A nanobody against a cupin domain, substitution by substitution

We start with a nanobody of 113 residues, modelled against a cupin type-2 domain-containing protein from Bacteria candidate phyla. It sits across a patch of strands and loops, using its framework as well as all three CDRs. Every structure and every effect on binding described here is computed, and none has been measured.

Here is the target: MKIRVRELAQFRPDKMAKIALATTARTQLDLYCLAPGQEQKPHAHQDQDKIYFVLEGRGRVFLDGREETVDAGEAVVAPAGTTHGLVNAGTTPLLALVVVTPPPPHSA

And here is the starting nanobody: EVQLVESGGGVVQPGGSLRLSCVASRITVSLNVMAWYRQTPGNQRDWLATIIPDGTLYYADSVKGRFTVSRDNAKNTVYLQMNSLRPEDTALYYCRDLTNGYWGQGTLVTVSS

Modelled complex:
């Protein structure tokens, strides 16, 4: 299935938006949409790897006690058990593809 | 070195108001993405509000309508006007330069009778 990712971008004025793009038995693919200053706070997943891939904008990523800039075209890999987070540190919207494997548990 | 110095914290009764100030040195607040955060004991810092160079404002839902961010470019200062304060607003409040990744030292706000 082909997904036109940028066309699905939606923003919330009050907090980051998390848009589910696809779920398989082994993978969850999301689009994160952050206005300047919005964030996903640092957290860890014990049994899940997570990848942020920045499509547009400029973020700051927190990874295991360090913070650094992440720009469009760059990816961050957070293996299971690593603390990670992302904030929009730019003046324009931040779009990030996010892969979580295996998918988080949820009820439909 | 960049310094962000917050002030204006204190003790206030529920329903009261405070204005926090963040005076910056060695950066220009009107050229950077500036934000306010707060931290309660045992928790991570929460984002509250952002002002970007063109003056556009962004707010977390928890403070929208009660808090207002502004700046005075001549004084190189960012403000957080806090109205209708509640006990749950008790926290250490931080100014942040998101563009360059700098934090202030924080100013304590306590809301109690």
């Amino acid at each position: 299935m082909k997904i036109r990712v940028r066309e699905l971008a939606q923003f919330r004025p009050d907090k980051m938006a998390k848009i589910a793009l696809a779920t398989t038995a082994r993978t969850q693919l999301d689009l994160y949409c952050l206005a300047p200053g919005q964030e996903q706070k640092p957290h860890a997943h014990q049994d899940q790897d997570k990848i942020y891939f920045v499509l547009e904008g400029r973020g700051r990523v927190f990874l295991d006690g360090r913070e650094e800039t992440v720009d469009a075209g760059e990816a961050v890999v957070a293996p299971a058990g690593t603390t990670h987070g992302l904030v929009n540190a730019g003046t324009t919207p931040l779009l990030a593809l996010v892969v979580v494997t295996p998918p988080p548990p949820h009820s439909a | 070195e960049v310094q962000l110095v917050e002030s204006g914290g204190g003790v206030v009764q529920p329903g009261g108001s405070l204005r926090l100030s963040c005076v910056a040195s060695r950066i220009t607040v009107s050229l950077n993405v500036m934000a306010w955060y707060r931290q309660t004991p045992g928790n991570q810092r929460d984002w509250l509000a952002t002002i970007i160079p063109d003056g556009t404002l962004y707010y977390a839902d928890s403070v929208k309508g009660r808090f207002t961010v502004s700046r005075d470019n001549a004084k190189n200062t960012v403000y957080l006007q806090m109205n209708s304060l509640r006990p749950e607003d008790t926290a250490l409040y931080y100014c942040r330069d998101l563009t360059n990744g700098y934090w202030g030292q924080g100013t304590l706000v306590t809301v109690s009778s």

We number each chain sequentially, without an antibody scheme. The binder's CDR2 gathers around target Pro36, which Thr50, Ile52 and Tyr58 all touch. From CDR1, Val33 rests on target Gly90. From CDR3, Leu98 lies against target Val87 and Ala89, and Arg96 forms a salt bridge with target Glu67. In the framework, Trp47 covers target Gly37 and Gln38, and Asp46 pairs with target Lys41. Each variant is made from, and compared with, the best design so far, which we call the parent sequence.

The first variant combines p.Val33Trp in CDR1 with p.Tyr58Phe in CDR2, and it is predicted to bind far more weakly. A bulky indole replaces the small valine against target Gly90, while the ring on target Ala35 and Pro36 loses its hydroxyl. No reliable pose emerges. Crowding at position 33 is plausible, but we cannot separate the two substitutions.

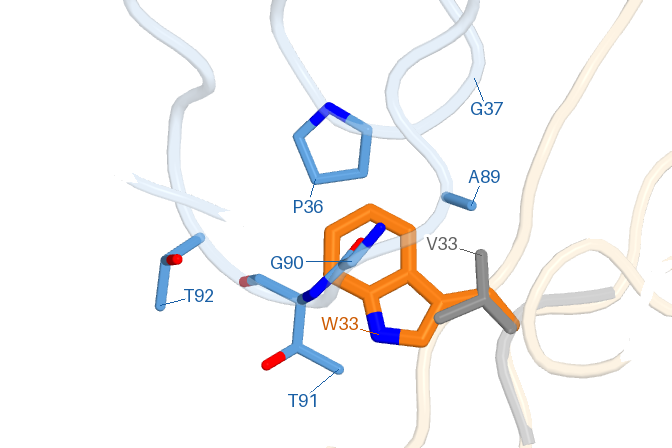
Here p.Val33Trp is laid onto the parent's pose, with the old side chain gray, the new one orange, and target residues including Ala89, Gly90 and Thr91 blue. Only one of the repeated predictions is pictured each time, with dashes for its possible hydrogen bonds; the description keeps to bonds found in a majority of the models.

Next, p.Thr50Lys in CDR2 comes with p.Arg96Tyr in CDR3, and the pair badly underperforms in silico. A long, charged lysine replaces the threonine against target Pro36 and Gly37, and tyrosine cannot keep the salt bridge to target Glu67. Either could explain why the nanobody no longer docks convincingly.

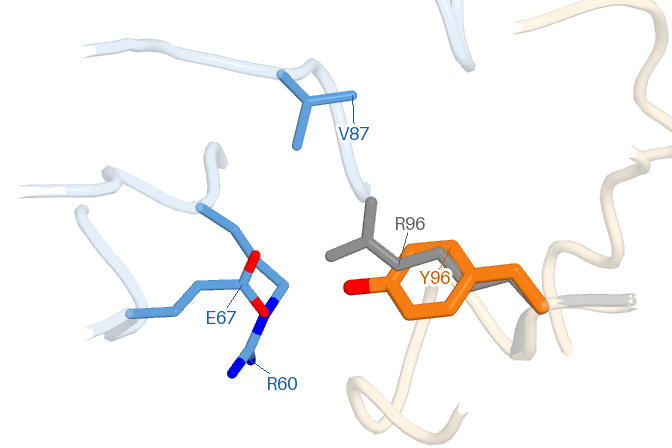
The substitution p.Arg96Tyr is overlaid on the parent's pose beside target Arg60, Glu67 and Val87.

Now take p.Ile52Val in CDR2, which is predicted to weaken binding sharply. Isoleucine touches target Pro36, and with one carbon fewer the binder's placement becomes uncertain. In this parent sequence, that extra reach may matter.

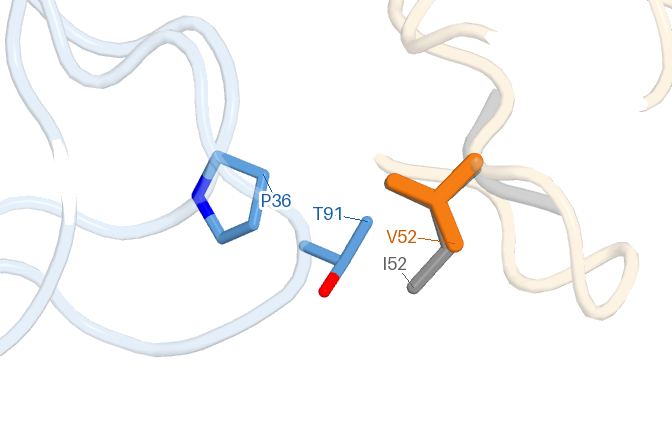
We see p.Ile52Val with target Pro36 and Thr91.

Combining p.Tyr59Asn in CDR2 with p.Arg96Ser in CDR3 gives a variant predicted to bind much more weakly. Tyr59 only grazes target Pro13 and Asp14, whereas Arg96 supplies a charge pair with target Glu67. Losing that pair is the more obvious suspect, though we have neither a dependable pose nor a single substitution to confirm it.

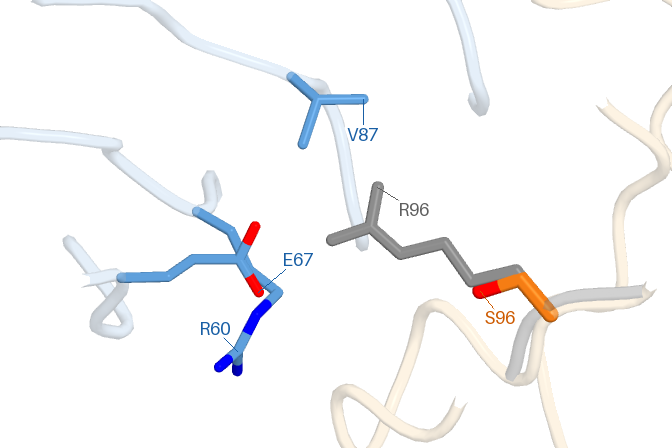
Target Arg60, Glu67 and Val87 accompany p.Arg96Ser, placed on the parent's pose.

Back in CDR2, p.Ile52Gly underperforms in silico by a wide margin. Glycine removes the side chain that meets target Pro36 and makes the backbone more flexible. Both may contribute to the lack of a settled complex.

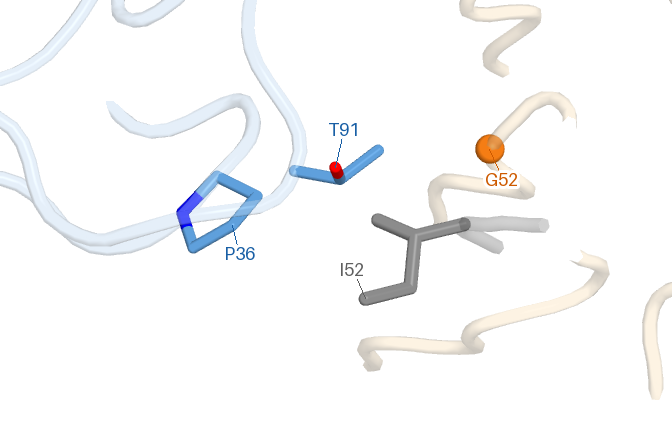
This view shows p.Ile52Gly near target Pro36 and Thr91.

At the same position, p.Ile52Ser is predicted to weaken binding greatly. A short, polar side chain is probably a poor partner for the nonpolar ring of target Pro36, and no trustworthy pose results. The starting design remains the parent sequence.

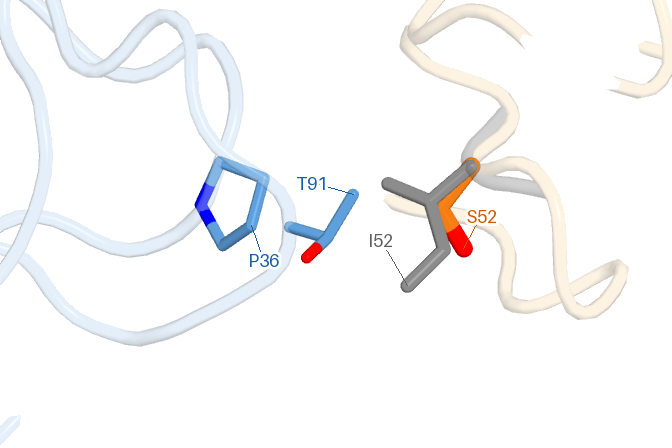
Laid onto the parent's pose, p.Ile52Ser appears with target Pro36 and Thr91.

With p.Gly101Asp in CDR3, the nanobody is predicted to bind far more weakly. The glycine only brushes target Arg60 and Glu67, and the variant cannot be placed with confidence, so contacts tell us little. Aspartate might repel that glutamate, or the loop might need glycine's flexibility.

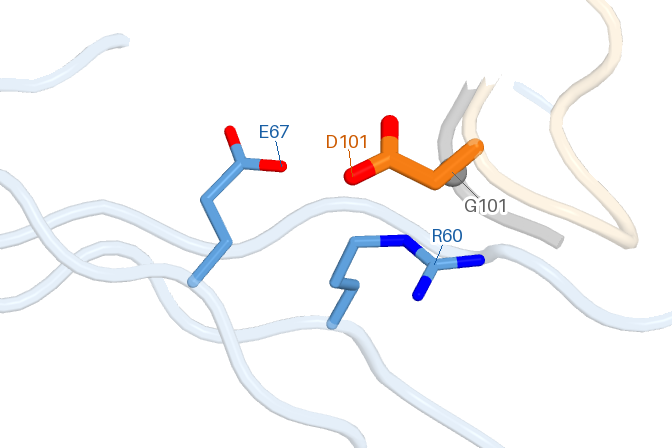
The substitution p.Gly101Asp is drawn with target Arg60 and Glu67.

Then comes p.Tyr58Trp in CDR2, which is predicted to strengthen binding. Tryptophan lies on target Ala35 and Pro36 just as tyrosine does, and binder Thr50 gains a hydrogen bond to the backbone of that proline. Aromatic faces pair well with proline rings, and the broader indole may seat CDR2 more favorably. Trp58 is carried forward in the new parent sequence.

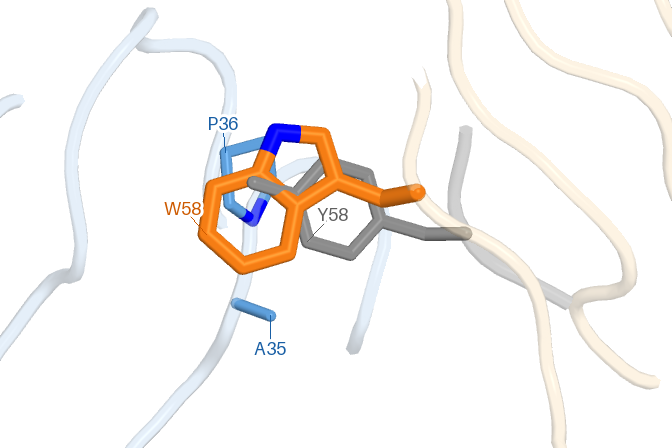
Here is p.Tyr58Trp beside target Ala35 and Pro36.

On that background, p.Ile52Val in CDR2 is paired with p.Asn100Gly in CDR3, and the variant outperforms its parent in silico. In this parent, Ile52 rests on target Thr91 rather than Pro36, and valine keeps that contact. Position 100 skims target Arg60 before and after, while binder Trp58 gains a contact with target Pro93.

Recall that the same valine fared very poorly in the starting design. Perhaps its shorter reach is acceptable once tryptophan holds the proline, or perhaps the glycine compensates. We cannot credit either substitution alone, and both join the parent sequence.

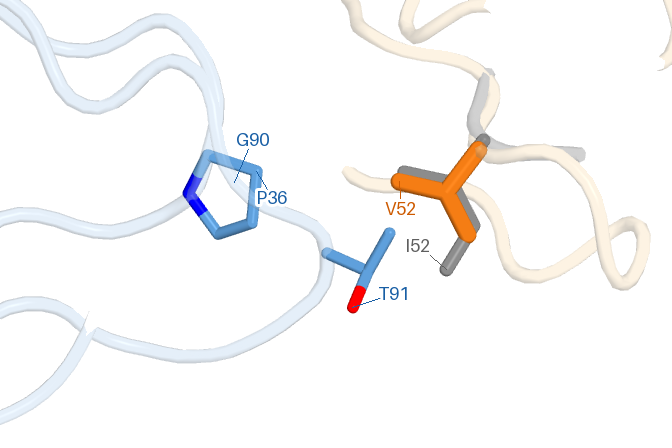
We see p.Ile52Val with target Pro36, Gly90 and Thr91.

The reversion p.Trp58Tyr is predicted to weaken binding substantially. Tyrosine still touches target Ala35 and Pro36 but loses Pro93. Farther away, binder Arg96 loses the salt bridge to target Glu39 and the contact with target Val87 that it has in the current parent. Binder Gln44, Pro53 and Asp61 pick up contacts, apparently without making up the difference. The ring at position 58 seems to influence how the whole nanobody sits.

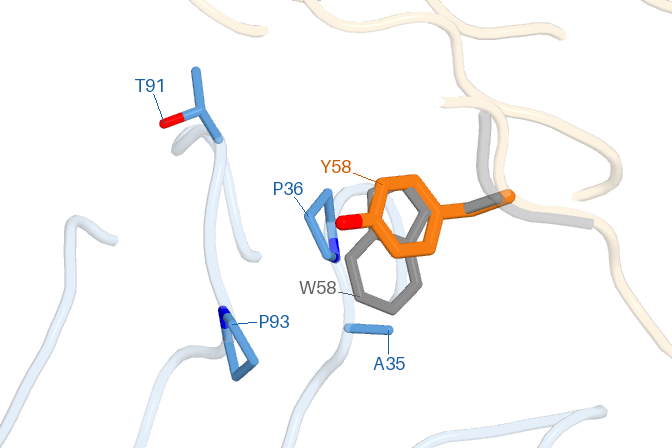
This view places p.Trp58Tyr among target Ala35, Pro36, Thr91 and Pro93.

A variant carrying p.Trp58Met heavily underperforms in silico. Methionine is hydrophobic, but its flexible chain offers no flat face to span target Ala35, Pro36 and Pro93, which may be why no clear binding mode appears.

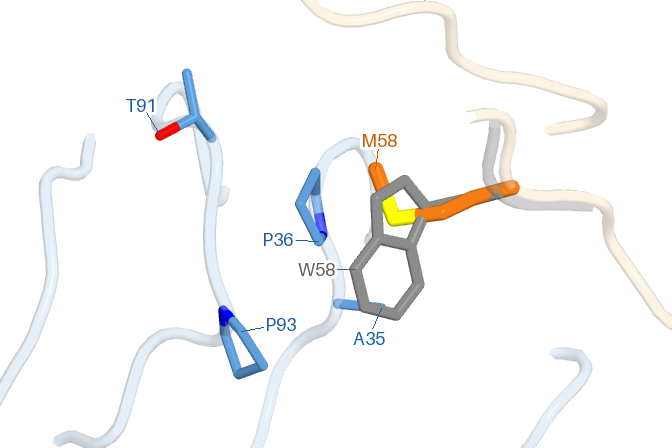
Superimposed on the parent's pose, p.Trp58Met is shown with target Ala35, Pro36, Thr91 and Pro93.

Over in CDR3, p.Thr99Ile is predicted to weaken binding severely. Threonine makes only glancing contact with target Arg60 and Ala89, yet isoleucine leaves the pose undetermined. The contacts do not explain this result.

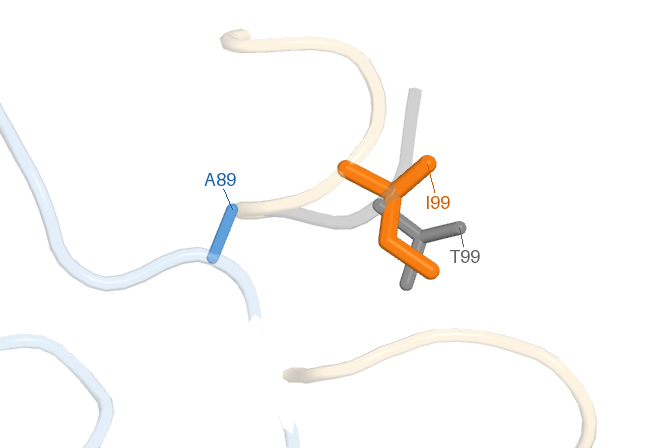
The substitution p.Thr99Ile appears beside target Ala89.

One residue earlier, p.Leu98Asp yields a nanobody predicted to bind much more weakly. Leucine covers the nonpolar side chains of target Val87 and Ala89, whereas the aspartate variant finds no convincing fit. Burying a charge on that patch is likely to be costly.

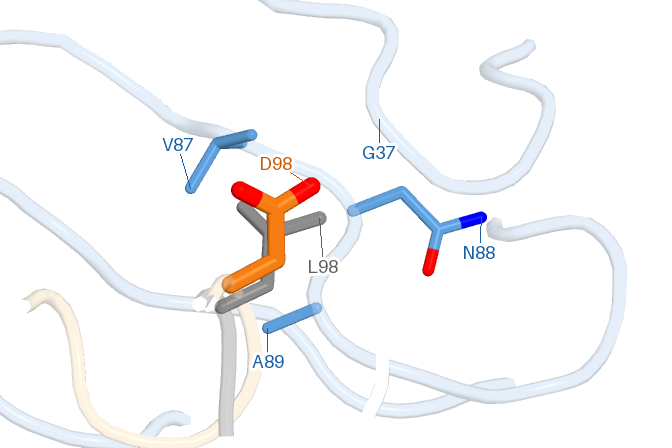
Here p.Leu98Asp is laid onto the parent's pose near target Val87, Asn88 and Ala89.

Together, p.Val33Trp in CDR1 and p.Thr50Trp in CDR2 greatly underperform in silico. Val33 now sits at the fringe of target Ala89, Gly90 and Thr91, while Thr50 nestles against target Pro36 and hydrogen-bonds to its backbone. The indoles may not fit, and the threonine hydroxyl is gone. We get no reliable complex and cannot divide the blame.

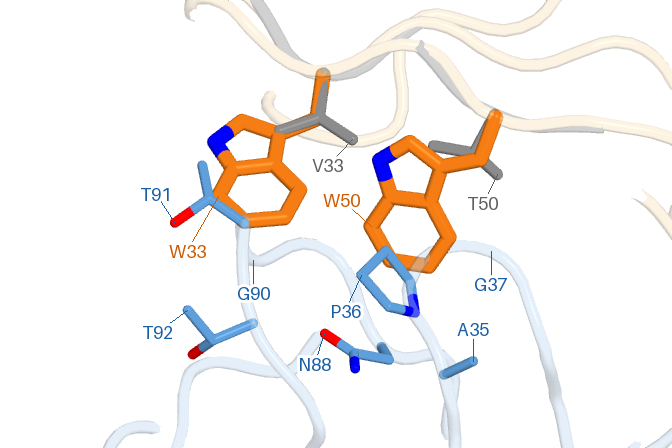
Both p.Thr50Trp and p.Val33Trp are overlaid on the parent's pose, with target residues including Pro36, Gly37, Gly90 and Thr91.

Returning to CDR3, p.Leu98Val is predicted to weaken binding, though less drastically than aspartate. Valine keeps the contacts with target Val87 and Ala89. The chemistry still suits the patch, but the shorter side chain probably fills it less well.

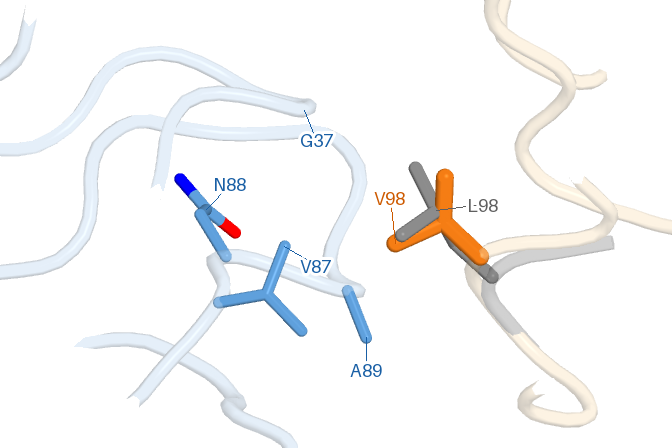
We see p.Leu98Val with target Gly37, Val87, Asn88 and Ala89.

With p.Trp58Ile in CDR2, the design is predicted to bind far more weakly. A compact, branched side chain replaces the indole across target Ala35, Pro36 and Pro93, and the docking becomes uncertain. As with methionine, hydrophobicity alone seems insufficient.

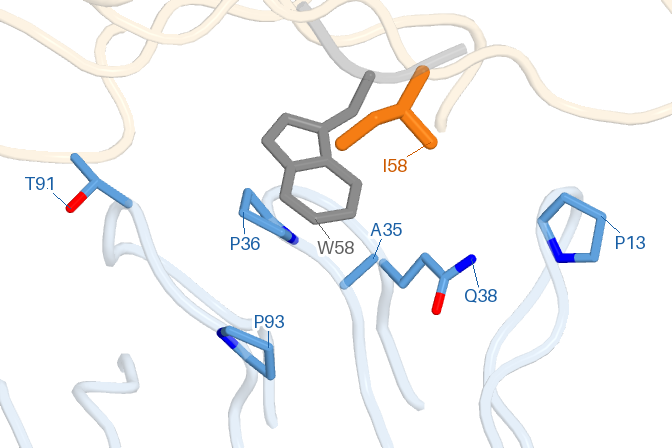
The substitution p.Trp58Ile is drawn among target residues including Ala35, Pro36 and Pro93.

Pairing p.Thr50Ser with p.Trp58Tyr, both in CDR2, is predicted to weaken binding greatly. Serine keeps a hydroxyl but drops a methyl group beside target Pro36, and no dependable pose is found. Tyrosine alone already carries a large penalty, so we learn little about the serine.

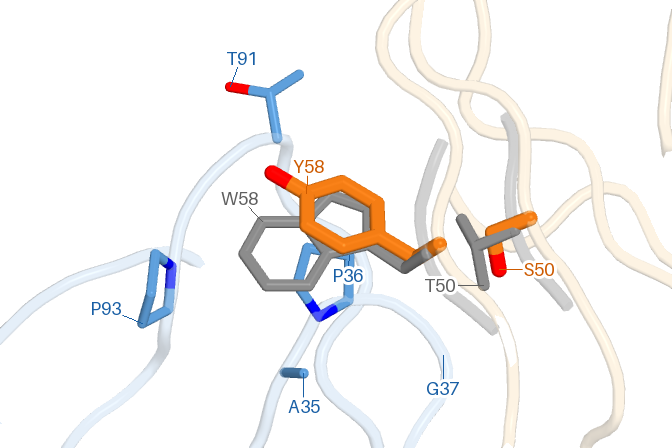
Set on the parent's pose, p.Trp58Tyr and p.Thr50Ser appear with target Ala35, Pro36, Gly37, Thr91 and Pro93.

In CDR3, p.Leu98Ile with p.Gly101Phe underperforms in silico by a large margin. Isoleucine shifts the branch point of the side chain on target Val87 and Ala89, and phenylalanine adds bulk near target Arg60 and Glu67. The complex is poorly defined, and either substitution could be responsible.

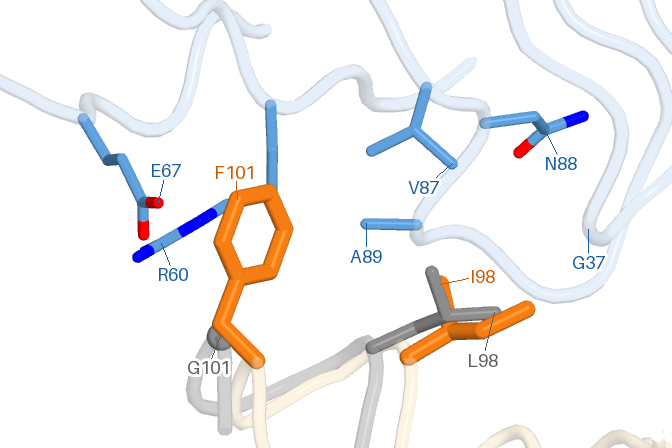
This view shows p.Leu98Ile and p.Gly101Phe with target residues including Arg60, Glu67, Val87 and Ala89.

The best design overall therefore carries p.Ile52Val, p.Tyr58Trp and p.Asn100Gly. It is predicted to bind far more tightly than the starting nanobody, and its interface is modelled with moderate confidence.

Here is its sequence: EVQLVESGGGVVQPGGSLRLSCVASRITVSLNVMAWYRQTPGNQRDWLATIVPDGTLWYADSVKGRFTVSRDNAKNTVYLQMNSLRPEDTALYYCRDLTGGYWGQGTLVTVSS

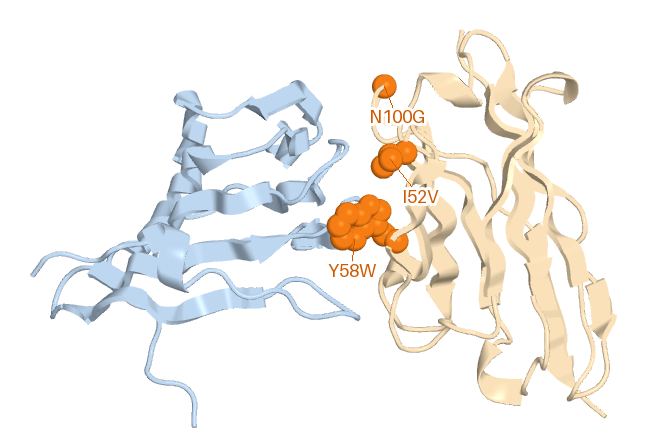
The whole final complex shows the target in pale blue and the binder in pale orange, with side chains that differ from the start as orange spheres.

So what does this target want from a binder? Most clearly, the predictions favor a broad aromatic face at binder position 58, where tryptophan spans target Ala35, Pro36 and Pro93. Beside it, they favor keeping Thr50, which hydrogen-bonds to the backbone of target Pro36, and a branched hydrophobic residue at 52. Valine, resting on target Thr91, comes out ahead there only in the company of Trp58 and Gly100. At 98, they favor leucine's nonpolar reach onto target Val87 and Ala89, with a positive charge kept at 96 to meet target Glu39.

The framework completes the modelled interface: Trp47 lies on target Gly37 and Gln38, Tyr37 hydrogen-bonds to the backbone of target Gly37, Gln44 and Arg45 engage target Lys41, and Asp61 touches target Pro13.

The predictions argue against smaller side chains at 58, aspartate at 98 or 101, isoleucine at 99 and, at least in the starting design, glycine or serine at 52. They also discourage bulk at 33, 50 or 101 and the loss of Arg96, although that evidence comes only from paired substitutions.